User: The target is an Fe2OG dioxygenase domain-containing protein from Basidiomycota, possibly just one domain of it: MPGKLSDVPRWEYPPTSNKEFDYATLETLDLSRITGDEYEIVPEDVVKSIGDALARDGFIYATNHGLSSEQIQRQFSIAQFAFDGVSEEDKSKYRAKILETGDFTGYKPRGHWKLKGVRDQIEHFSLQSHAFQNREEIFPPALLPLVDEIEEFNRYNHDHIFRKILSVLSLVLKLPSNYLWNLASKEEERFDLFRYALYHPPSPEEDAKTDGVRLQGHTDFNAVSLLYSQPIVSLQVLMPDNVWRYVRHVPDALVINLGDAMHFISGGYLKPTIHRVVSPPDPDQVPYRRLGVFYFAQFNRSTRLAPIKDSPVVASTGKTFFDDGRKSPTAWEWECSRVKAYGQDGQKKVIDGGHEEEEMIGGEKVVHYN

The starting design is a 73-residue minibinder: SEEEELEKIFEILRKMLEKGRSIYNVTIVLAFKLPNELFYQVMDYLMSQDEFNEETYEEVKKMILEYYEKINQ

Computed backbone of the complex, before any changes:
């Protein structure tokens, strides 16, 4: 095995909170219950319970994904090393040059974006699938020994975890179990994004200016997001009763949520639930940096995000999107539309007493929460 | 100035053409740089093409120039 376990400092998880906060009650998908050579065998109780949860909450946990505690901790150790073990000179050299190249691969430094006049305290290292074929151009030298290991982890998320979730969702929509996978499996059309993220605690003054918000409320653009659970209580989900609730840490679990692409293709049946990141409510956690390991899975670039007419579940919604006469975008066109909107903060309209913002993106109304 | 801004956009597009960047990469760059109405017209055009080549570059450049000529009348 090339790149045998390279020596990087072991990441020490921050302390878990032993306090009770207003946590969301989320369903759990046991991924070991999805079997068959093409993950075509899903028990009816799983289809029912997970379908109801994703139609209601848009967020679930997933367990028994096939990765050990040590494999997950290893990925957090690599994430830590990508930020602490790479020089500032190399982070600058390997910065994502999106405005010049259209490529999201690379480092994003702290302070790149602003919220309420305050520069963000989040840095990323992001990888699209092409990065692994261009490793010497993309990866700083310190990370090169780790590339095969990172790639293997990325393939597992795509080929196994994401695929299993798509089998469940296909059956929820009363489609053949491989239906949604066939919209995502063309290698040459992949644009999924793997991300290591590091949230630095802001100063108390900065925190006050943003009302404790570290990442504003939003929906994800993609099909399915995989977030590896970590101890710092800070992620909030806007639940169906319009109350922000925290996502509880579940050791070794994934947090799974759906994005806009899945919402559109399901005719609105499946929810792209709004979420945000806030300062930890546990003061013992506030001084800690928050490390994230994320996988943003996508349908293929050319997949048109129109409601699937072959699904009786989708058909029963009666929902169409983009009602002003525009054709539904492809997955790539929607990505570009959301990218376009990020540069236009001053065009959002404030609603509902200043806690919501409304925006038109590609002919579709989008509501943002602060 | 507007003329300076457009020249920067065309310079970036020329570099992307020379590097063999995909129409997908070009579309992302233009999403950051063009006004909404123009961007969606250019995206519709680009998504109808197989590759970003000299002909595609010239058509995008033409669409951008015509738009700014129109709004400056």
């Amino acid at each position: 095995m090339p790149g045998k376990l390279s020596d990087v400092p072991r990441w020490e998880y921050p302390p878990t909170s032993n306090k009770e906060f207003d946590y969301a009650t989320l369903e759990t998908l046991d991924l070991s219950r999805i079997t068959g050579d093409e993950y075509e065998i899903v028990p009816e109780d799983v289809v029912k319970s997970i379908g109801d949860a994703l139609a209601r909450d848009g967020f679930i946990y997933a367990t028994n994904h096939g990765l050990s505690s040590e494999q997950i901790q290893r990925q957090f150790s690599i994430a830590q090393f990508a930020f602490d073990g790479v020089s500032e000179e190399d982070k600058s050299k390997y910065r994502a040059k999106i405005l010049e190249t259209g490529d999201f691969t690379g480092y994003k430094p702290r302070g790149h974006w602003k919220l309420k006049g305050v520069r963000d305290q989040i840095e990323h290292f992001s990888l699209q699938s092409h990065a692994f074929q261009n490793r010497e151009e993309i990866f700083p030298p310190a990370l090169l020994p780790l590339v095969d290991e990172i790639e293997e982890f990325n393939r597992y998320n795509h080929d196994h975890i994401f695929r299993k979730i798509l089998s469940v969702l296909s059956l929820v929509l009363k489609l053949p179990s491989n239906y949604l996978w066939n919209l995502a499996s063309k290698e040459e059309e992949r644009f999924d994004l793997f991300r290591y993220a590091l949230y630095h605690p802001p100063s108390p003054e900065e925190d006050a200016k943003t009302d404790g918000v570290r990442l504003q409320g939003h929906t994800d653009f993609n099909a399915v997001s995989l977030l590896y659970s970590q101890p710092i209580v800070s992620l909030q989900v806007l639940m169906p009763d319009n109350v922000w609730r925290y996502v509880r840490h579940v050791p070794d679990a994934l947090v799974i949520n759906l994005g806009d692409a899945m919402h559109f293709i399901s005719g609105g049946y499946l929810k792209p639930t709004i979420h945000r990141v806030v300062s930890p409510p546990d003061p013992d956690q506030v001084p800690y940096r928050r490390l994230g390991v994320f996988y943003f899975a996508q349908f293929n670039r050319s997949t048109r995000l129109a409601p699937i007419k072959d699904s009786p579940v989708v058909a029963s919604t009666g929902k169409t999107f983009f009602d002003d006469g525009r054709k539904s975008p492809t997955a790539w066109e929607w990505e570009c539309s959301r990218v376009k909107a990020y540069g236009q903060d001053g065009q959002k309209k404030v609603i509902d007493g200043g806690h919501e913002e409304e925006e038109m993106i590609g002919g579709e109304k989008v509501v943002h929460y602060n | 100035s507007e003329e300076e801004e457009l020249e920067k956009i065309f310079e970036i597009l020329r570099k992307m053409l020379e590097k063999g960047r995909s129409i997908y990469n070009v579309t992302i760059v233009l999403a950051f740089k063009l006004p909404n109405e123009l961007f969606y017209q250019v995206m519709d055009y680009l998504m109808s093409q197989d590759e970003f080549n000299e002909e595609t570059y010239e058509e995008v450049k033409k669409m951008i120039l015509e738009y700014y000529e129109k709004i400056n009348q």

Where do they meet?

Advisor: The site is mostly helical, centred on target residues Ile98 to Phe104 and Trp332 to Lys340. The binder covers it mainly with its second and third helices. All structures and binding effects described here are computed predictions, not laboratory measurements.

User: What does T27Q do in the binder's second helix?

Advisor: Predicted affinity decreases sharply. Thr27 rests against the target's Cys336, whereas the glutamine design has no reliable docked position. The longer side chain may not fit there.

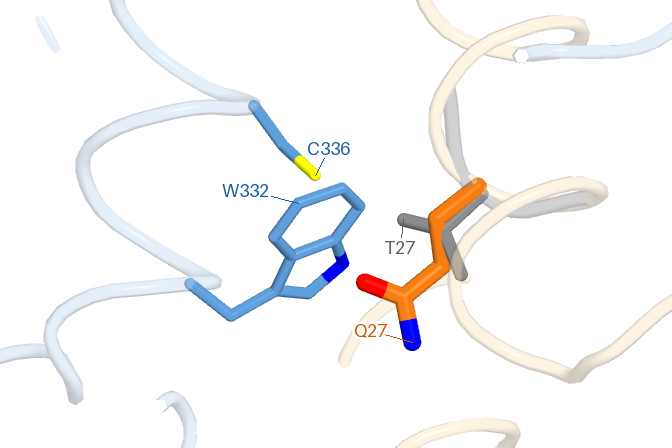
T27Q overlaid on the earlier design's pose near Trp332 and Cys336, with the old side chain gray, the new one orange and target residues blue. These views use one predicted model apiece and draw its polar contacts as dashes; a bond that most other predictions lack is treated as absent in the text.

User: And F32G, in the same helix?

Advisor: The modelled interaction gets weaker. Phe32 lies against the target's Ile98, Leu99 and Val339, but glycine only grazes Leu99. New contacts from binder residues Val29 and Lys33 apparently cannot make up for uncovering this hydrophobic patch.

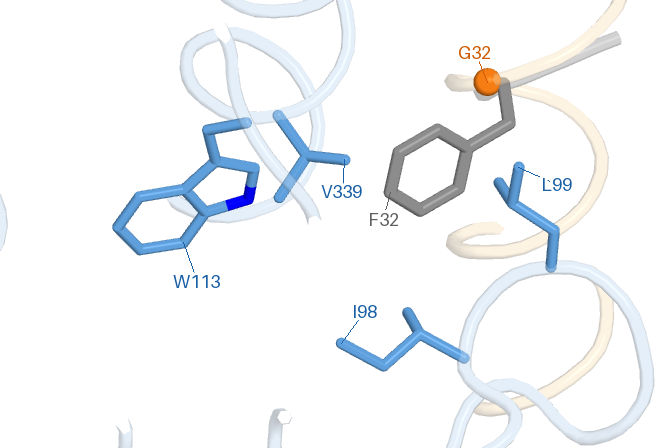
F32G with target residues Ile98, Leu99, Trp113 and Val339.

User: What about I28M?

Advisor: Predicted affinity increases, and this becomes the working design. Met28 keeps isoleucine's contacts with the target's Gly102, Phe104, Trp332, Cys336 and Val339, and also reaches Glu335. Nearby, binder Tyr24 gains a backbone hydrogen bond with target Trp332. A longer, flexible side chain probably fills this largely nonpolar space better.

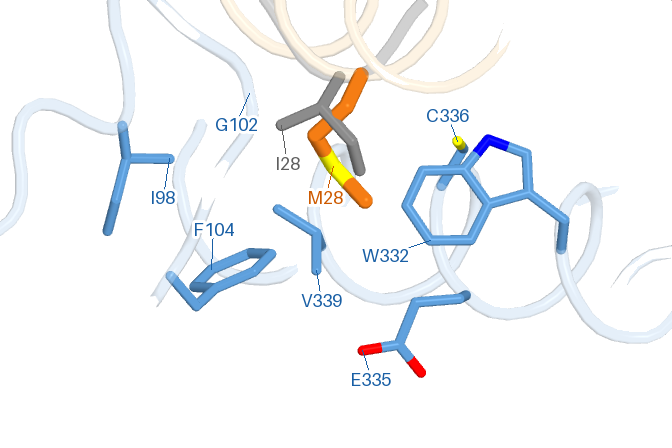
I28M amid target residues including Phe104, Trp332, Glu335, Cys336 and Val339.

User: How does N36D fare, in the third helix?

Advisor: It is predicted to be tolerated, with essentially no change, so the working design keeps Asn36. Both residues lie against the target's Lys340, and aspartate adds a salt bridge to it and a hydrogen bond to target Gln344. The cost of pulling charged groups from water may cancel the gain.

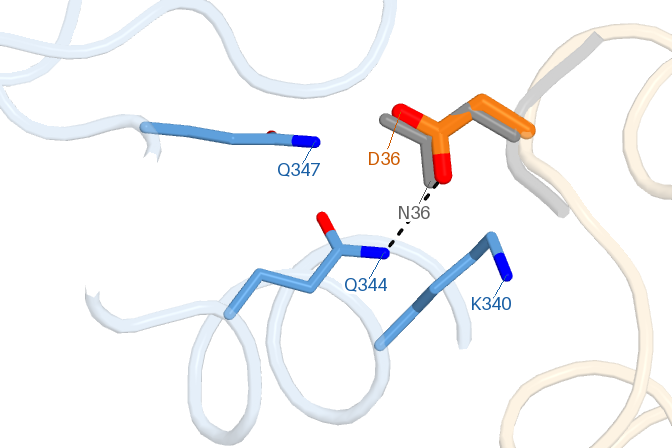
N36D with target residues Lys340, Gln344 and Gln347.

User: What happens with Y24F, back in the second helix?

Advisor: It comes out far behind in the prediction. Phenylalanine preserves tyrosine's contacts with the target's Arg301 and Trp332, so the local contacts do not explain why the hydroxyl matters. Elsewhere, binder Met16 and Arg21 lose target Thr101, and binder Met28 loses target Phe104, suggesting a shift in how the binder sits.

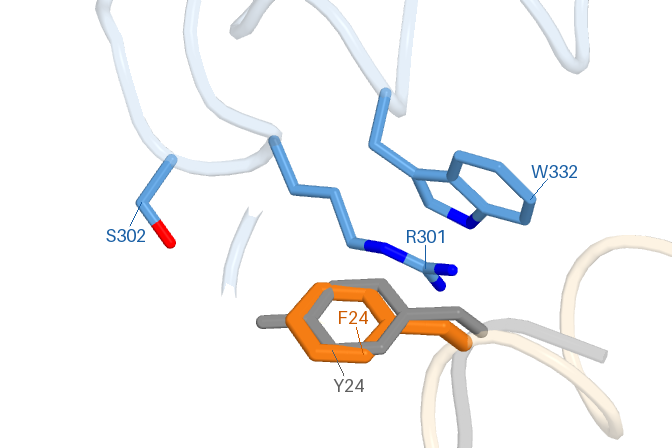
Y24F with target residues Arg301, Ser302 and Trp332.

User: And F39K, in the third helix?

Advisor: This replacement is predicted to be severely damaging. Phe39 leans on the target's Lys340, while the lysine design finds no dependable pose. Swapping a nonpolar ring for a positive charge beside another lysine plausibly costs packing and adds repulsion.

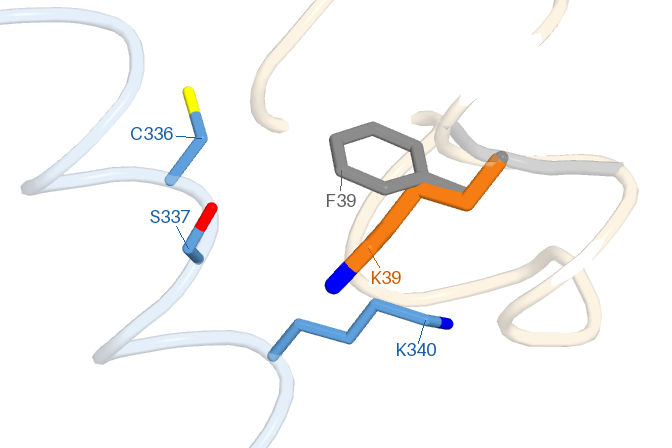
F39K overlaid on the earlier design's pose, near target residues Cys336, Ser337 and Lys340.

User: What does F32D do?

Advisor: The modelled interaction gets much weaker. In the working design, Phe32 covers the target's Ile98, Leu99 and Val339 and makes a backbone hydrogen bond with Gln344. With aspartate, the binder's placement becomes uncertain, probably because a charge is costly to bury against that greasy surface.

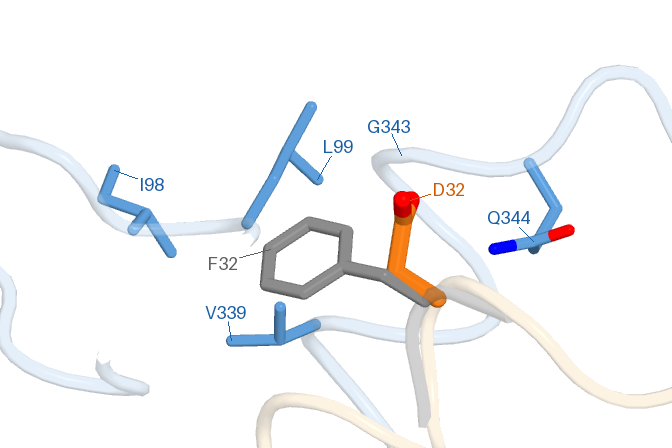
F32D overlaid on the earlier design's pose, near target residues including Ile98, Leu99 and Val339.

User: What about R21K, in the loop before the second helix?

Advisor: It is predicted to impair binding. Arg21 touches the target's Thr101, but lysine holds no lasting contact, although binder Asn36 gains a hydrogen bond to target Gln344. The charge is unchanged, so arginine's reach or broad, flat tip may be what counts.

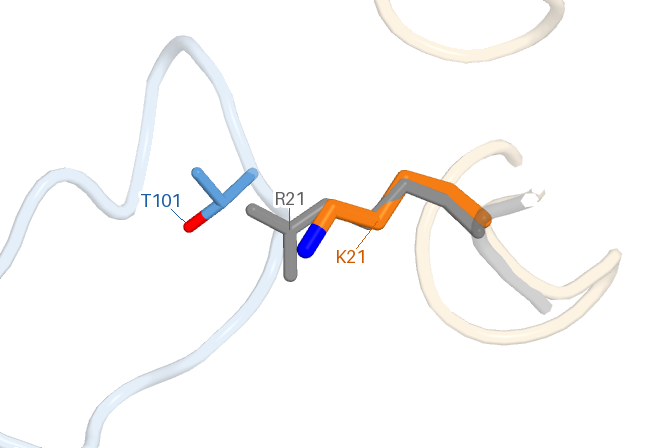
R21K with target residue Thr101.

User: And D44G, in the third helix?

Advisor: Predicted affinity decreases steeply. In the working design, Asp44 forms a salt bridge with the target's Arg326, which glycine cannot make. Binder Met16 and Arg21 also come away from target Thr101, and binder Met28 from target Phe104. Glycine may loosen the helix as well as removing the charge pair.

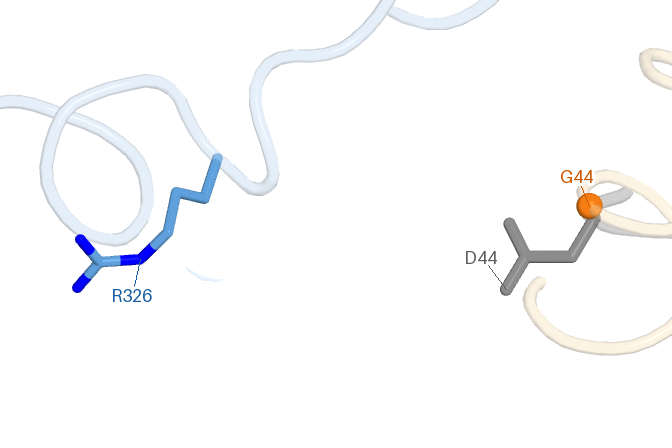
D44G with target residue Arg326.

User: How does F32W compare?

Advisor: It comes out behind in the prediction. Tryptophan retains the target's Ile98, Leu99 and Val339 and reaches Trp113 and Gly343, but the backbone hydrogen bond with Gln344 disappears. Despite touching more, the larger ring may be too bulky to settle well.

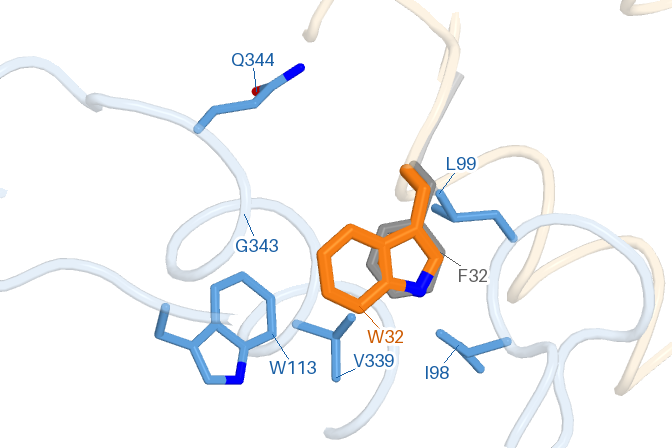
F32W among target residues including Ile98, Leu99, Trp113, Val339 and Gly343.

User: What about F39Y?

Advisor: The modelled interaction gets weaker. Either ring rests on the target's Lys340, but other contacts rearrange. Binder Thr27 trades packing on target Cys336 for a hydrogen bond to Trp332, binder Phe32 and Lys33 gain contacts, and binder Met16 and Arg21 lose target Thr101. Together with the lysine result, this suggests that position 39 prefers a wholly nonpolar side chain.

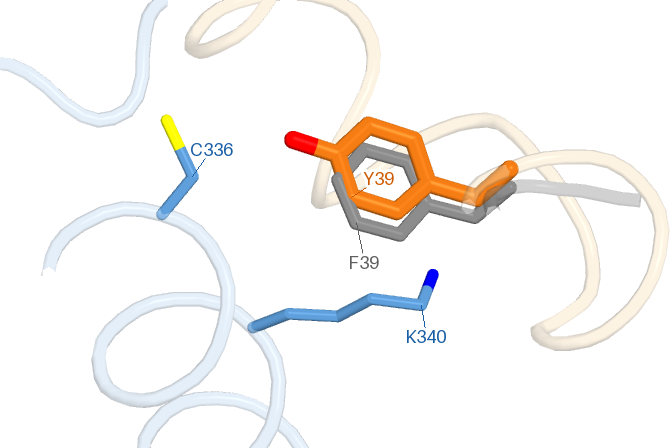
F39Y with target residues Cys336 and Lys340.

User: And D44W?

Advisor: Predicted affinity decreases, though less than with glycine. The salt bridge to the target's Arg326 goes, and tryptophan merely brushes Glu333. Binder Tyr40 also loses its contact with target Arg326 and its hydrogen bond to Ser337. Both replacements at position 44 remove the negative charge, which may be their shared weakness.

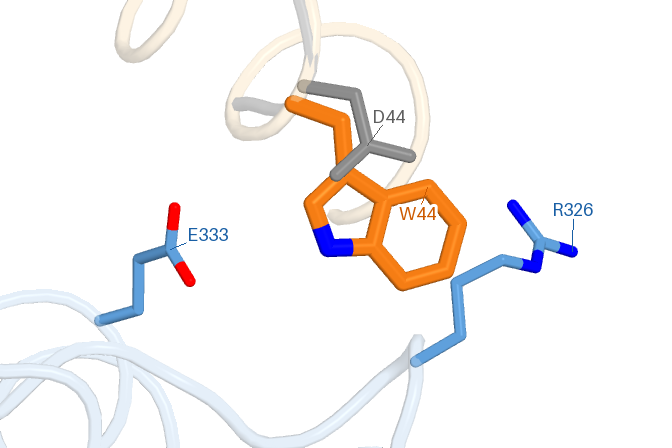
D44W with target residues Arg326 and Glu333.

User: What does F32L do?

Advisor: It is predicted to improve binding, and joins Met28 in the working design. Leucine still covers the target's Ile98, Leu99 and Val339, although the backbone hydrogen bond with Gln344 goes and binder Val29 loses target Glu100. No new contact explains the gain, but a compact aliphatic side chain may nest better here than a rigid ring.

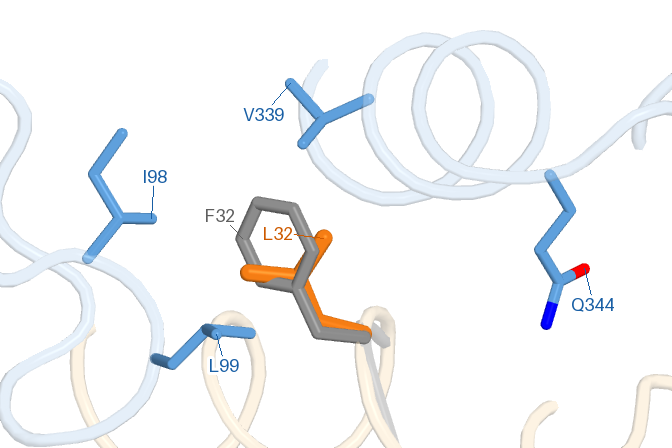
F32L with target residues Ile98, Leu99, Val339 and Gln344.

User: How about N36S?

Advisor: This design comes out behind in the prediction. Asn36 sits against the target's Lys340, which serine hardly reaches. Since the similarly sized aspartate is tolerated, length seems to matter more here than charge.

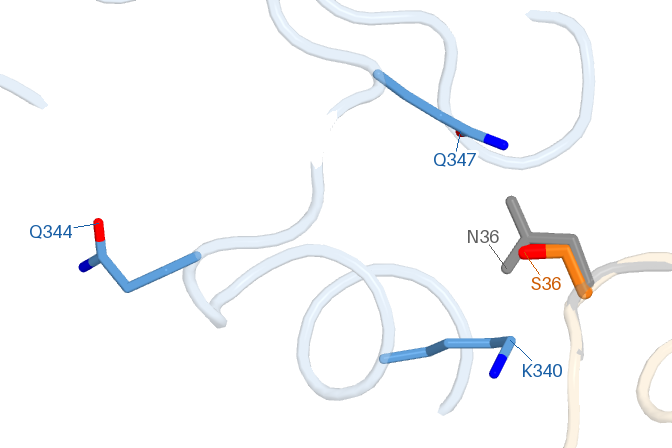
N36S with target residues Lys340, Gln344 and Gln347.

User: And L32M?

Advisor: Predicted affinity is about the same, so Leu32 stays. Methionine meets the same target residues, Ile98, Leu99 and Val339, consistent with a preference for medium-sized hydrophobic side chains.

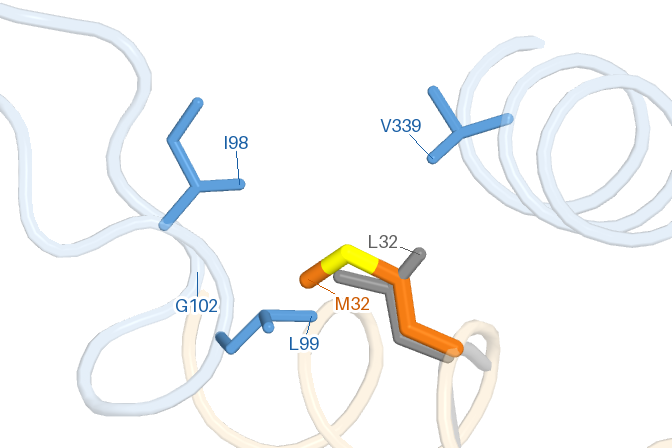
L32M with target residues Ile98, Leu99, Gly102 and Val339.

User: Which design is best overall?

Advisor: The one carrying I28M and F32L, which has a confidently modelled interface and comes out far ahead of the start in the prediction: SEEEELEKIFEILRKMLEKGRSIYNVTMVLALKLPNELFYQVMDYLMSQDEFNEETYEEVKKMILEYYEKINQ

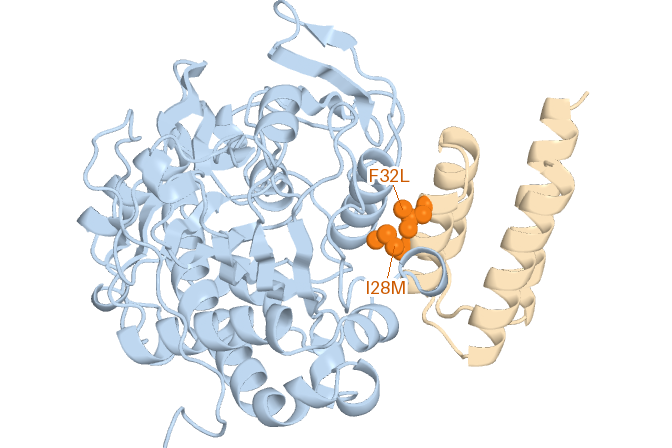
The final complex, with the target pale blue, the binder pale orange and the side chains that differ from the start as orange spheres.

User: What does this target want from a binder?

Advisor: The predictions favor a hydrophobic centre on the binder's second helix: methionine at 28, reaching between the target's Phe104, Trp332 and Val339, and leucine or methionine at 32, over Ile98, Leu99 and Val339. Around it, they favor binder Arg21 by target Thr101, binder Tyr24 by target Arg301 and Trp332, and the small binder Thr27 by target Cys336.

On the third helix, they favor Phe39 and either asparagine or aspartate at 36, both against the target's Lys340. Binder Asp44 is also worth keeping, although its salt bridge to target Arg326 is not seen in the final model. Binder Tyr40, Met43 and Met47 make further contacts, but their preferences are untested.

The predictions argue against glycine, tryptophan or aspartate at 32, lysine or tyrosine at 39, glutamine at 27, serine at 36 and losing the acid at 44. Even the conservative Y24F and R21K are predicted to be damaging, and extra contacts alone do not guarantee a stronger modelled interaction.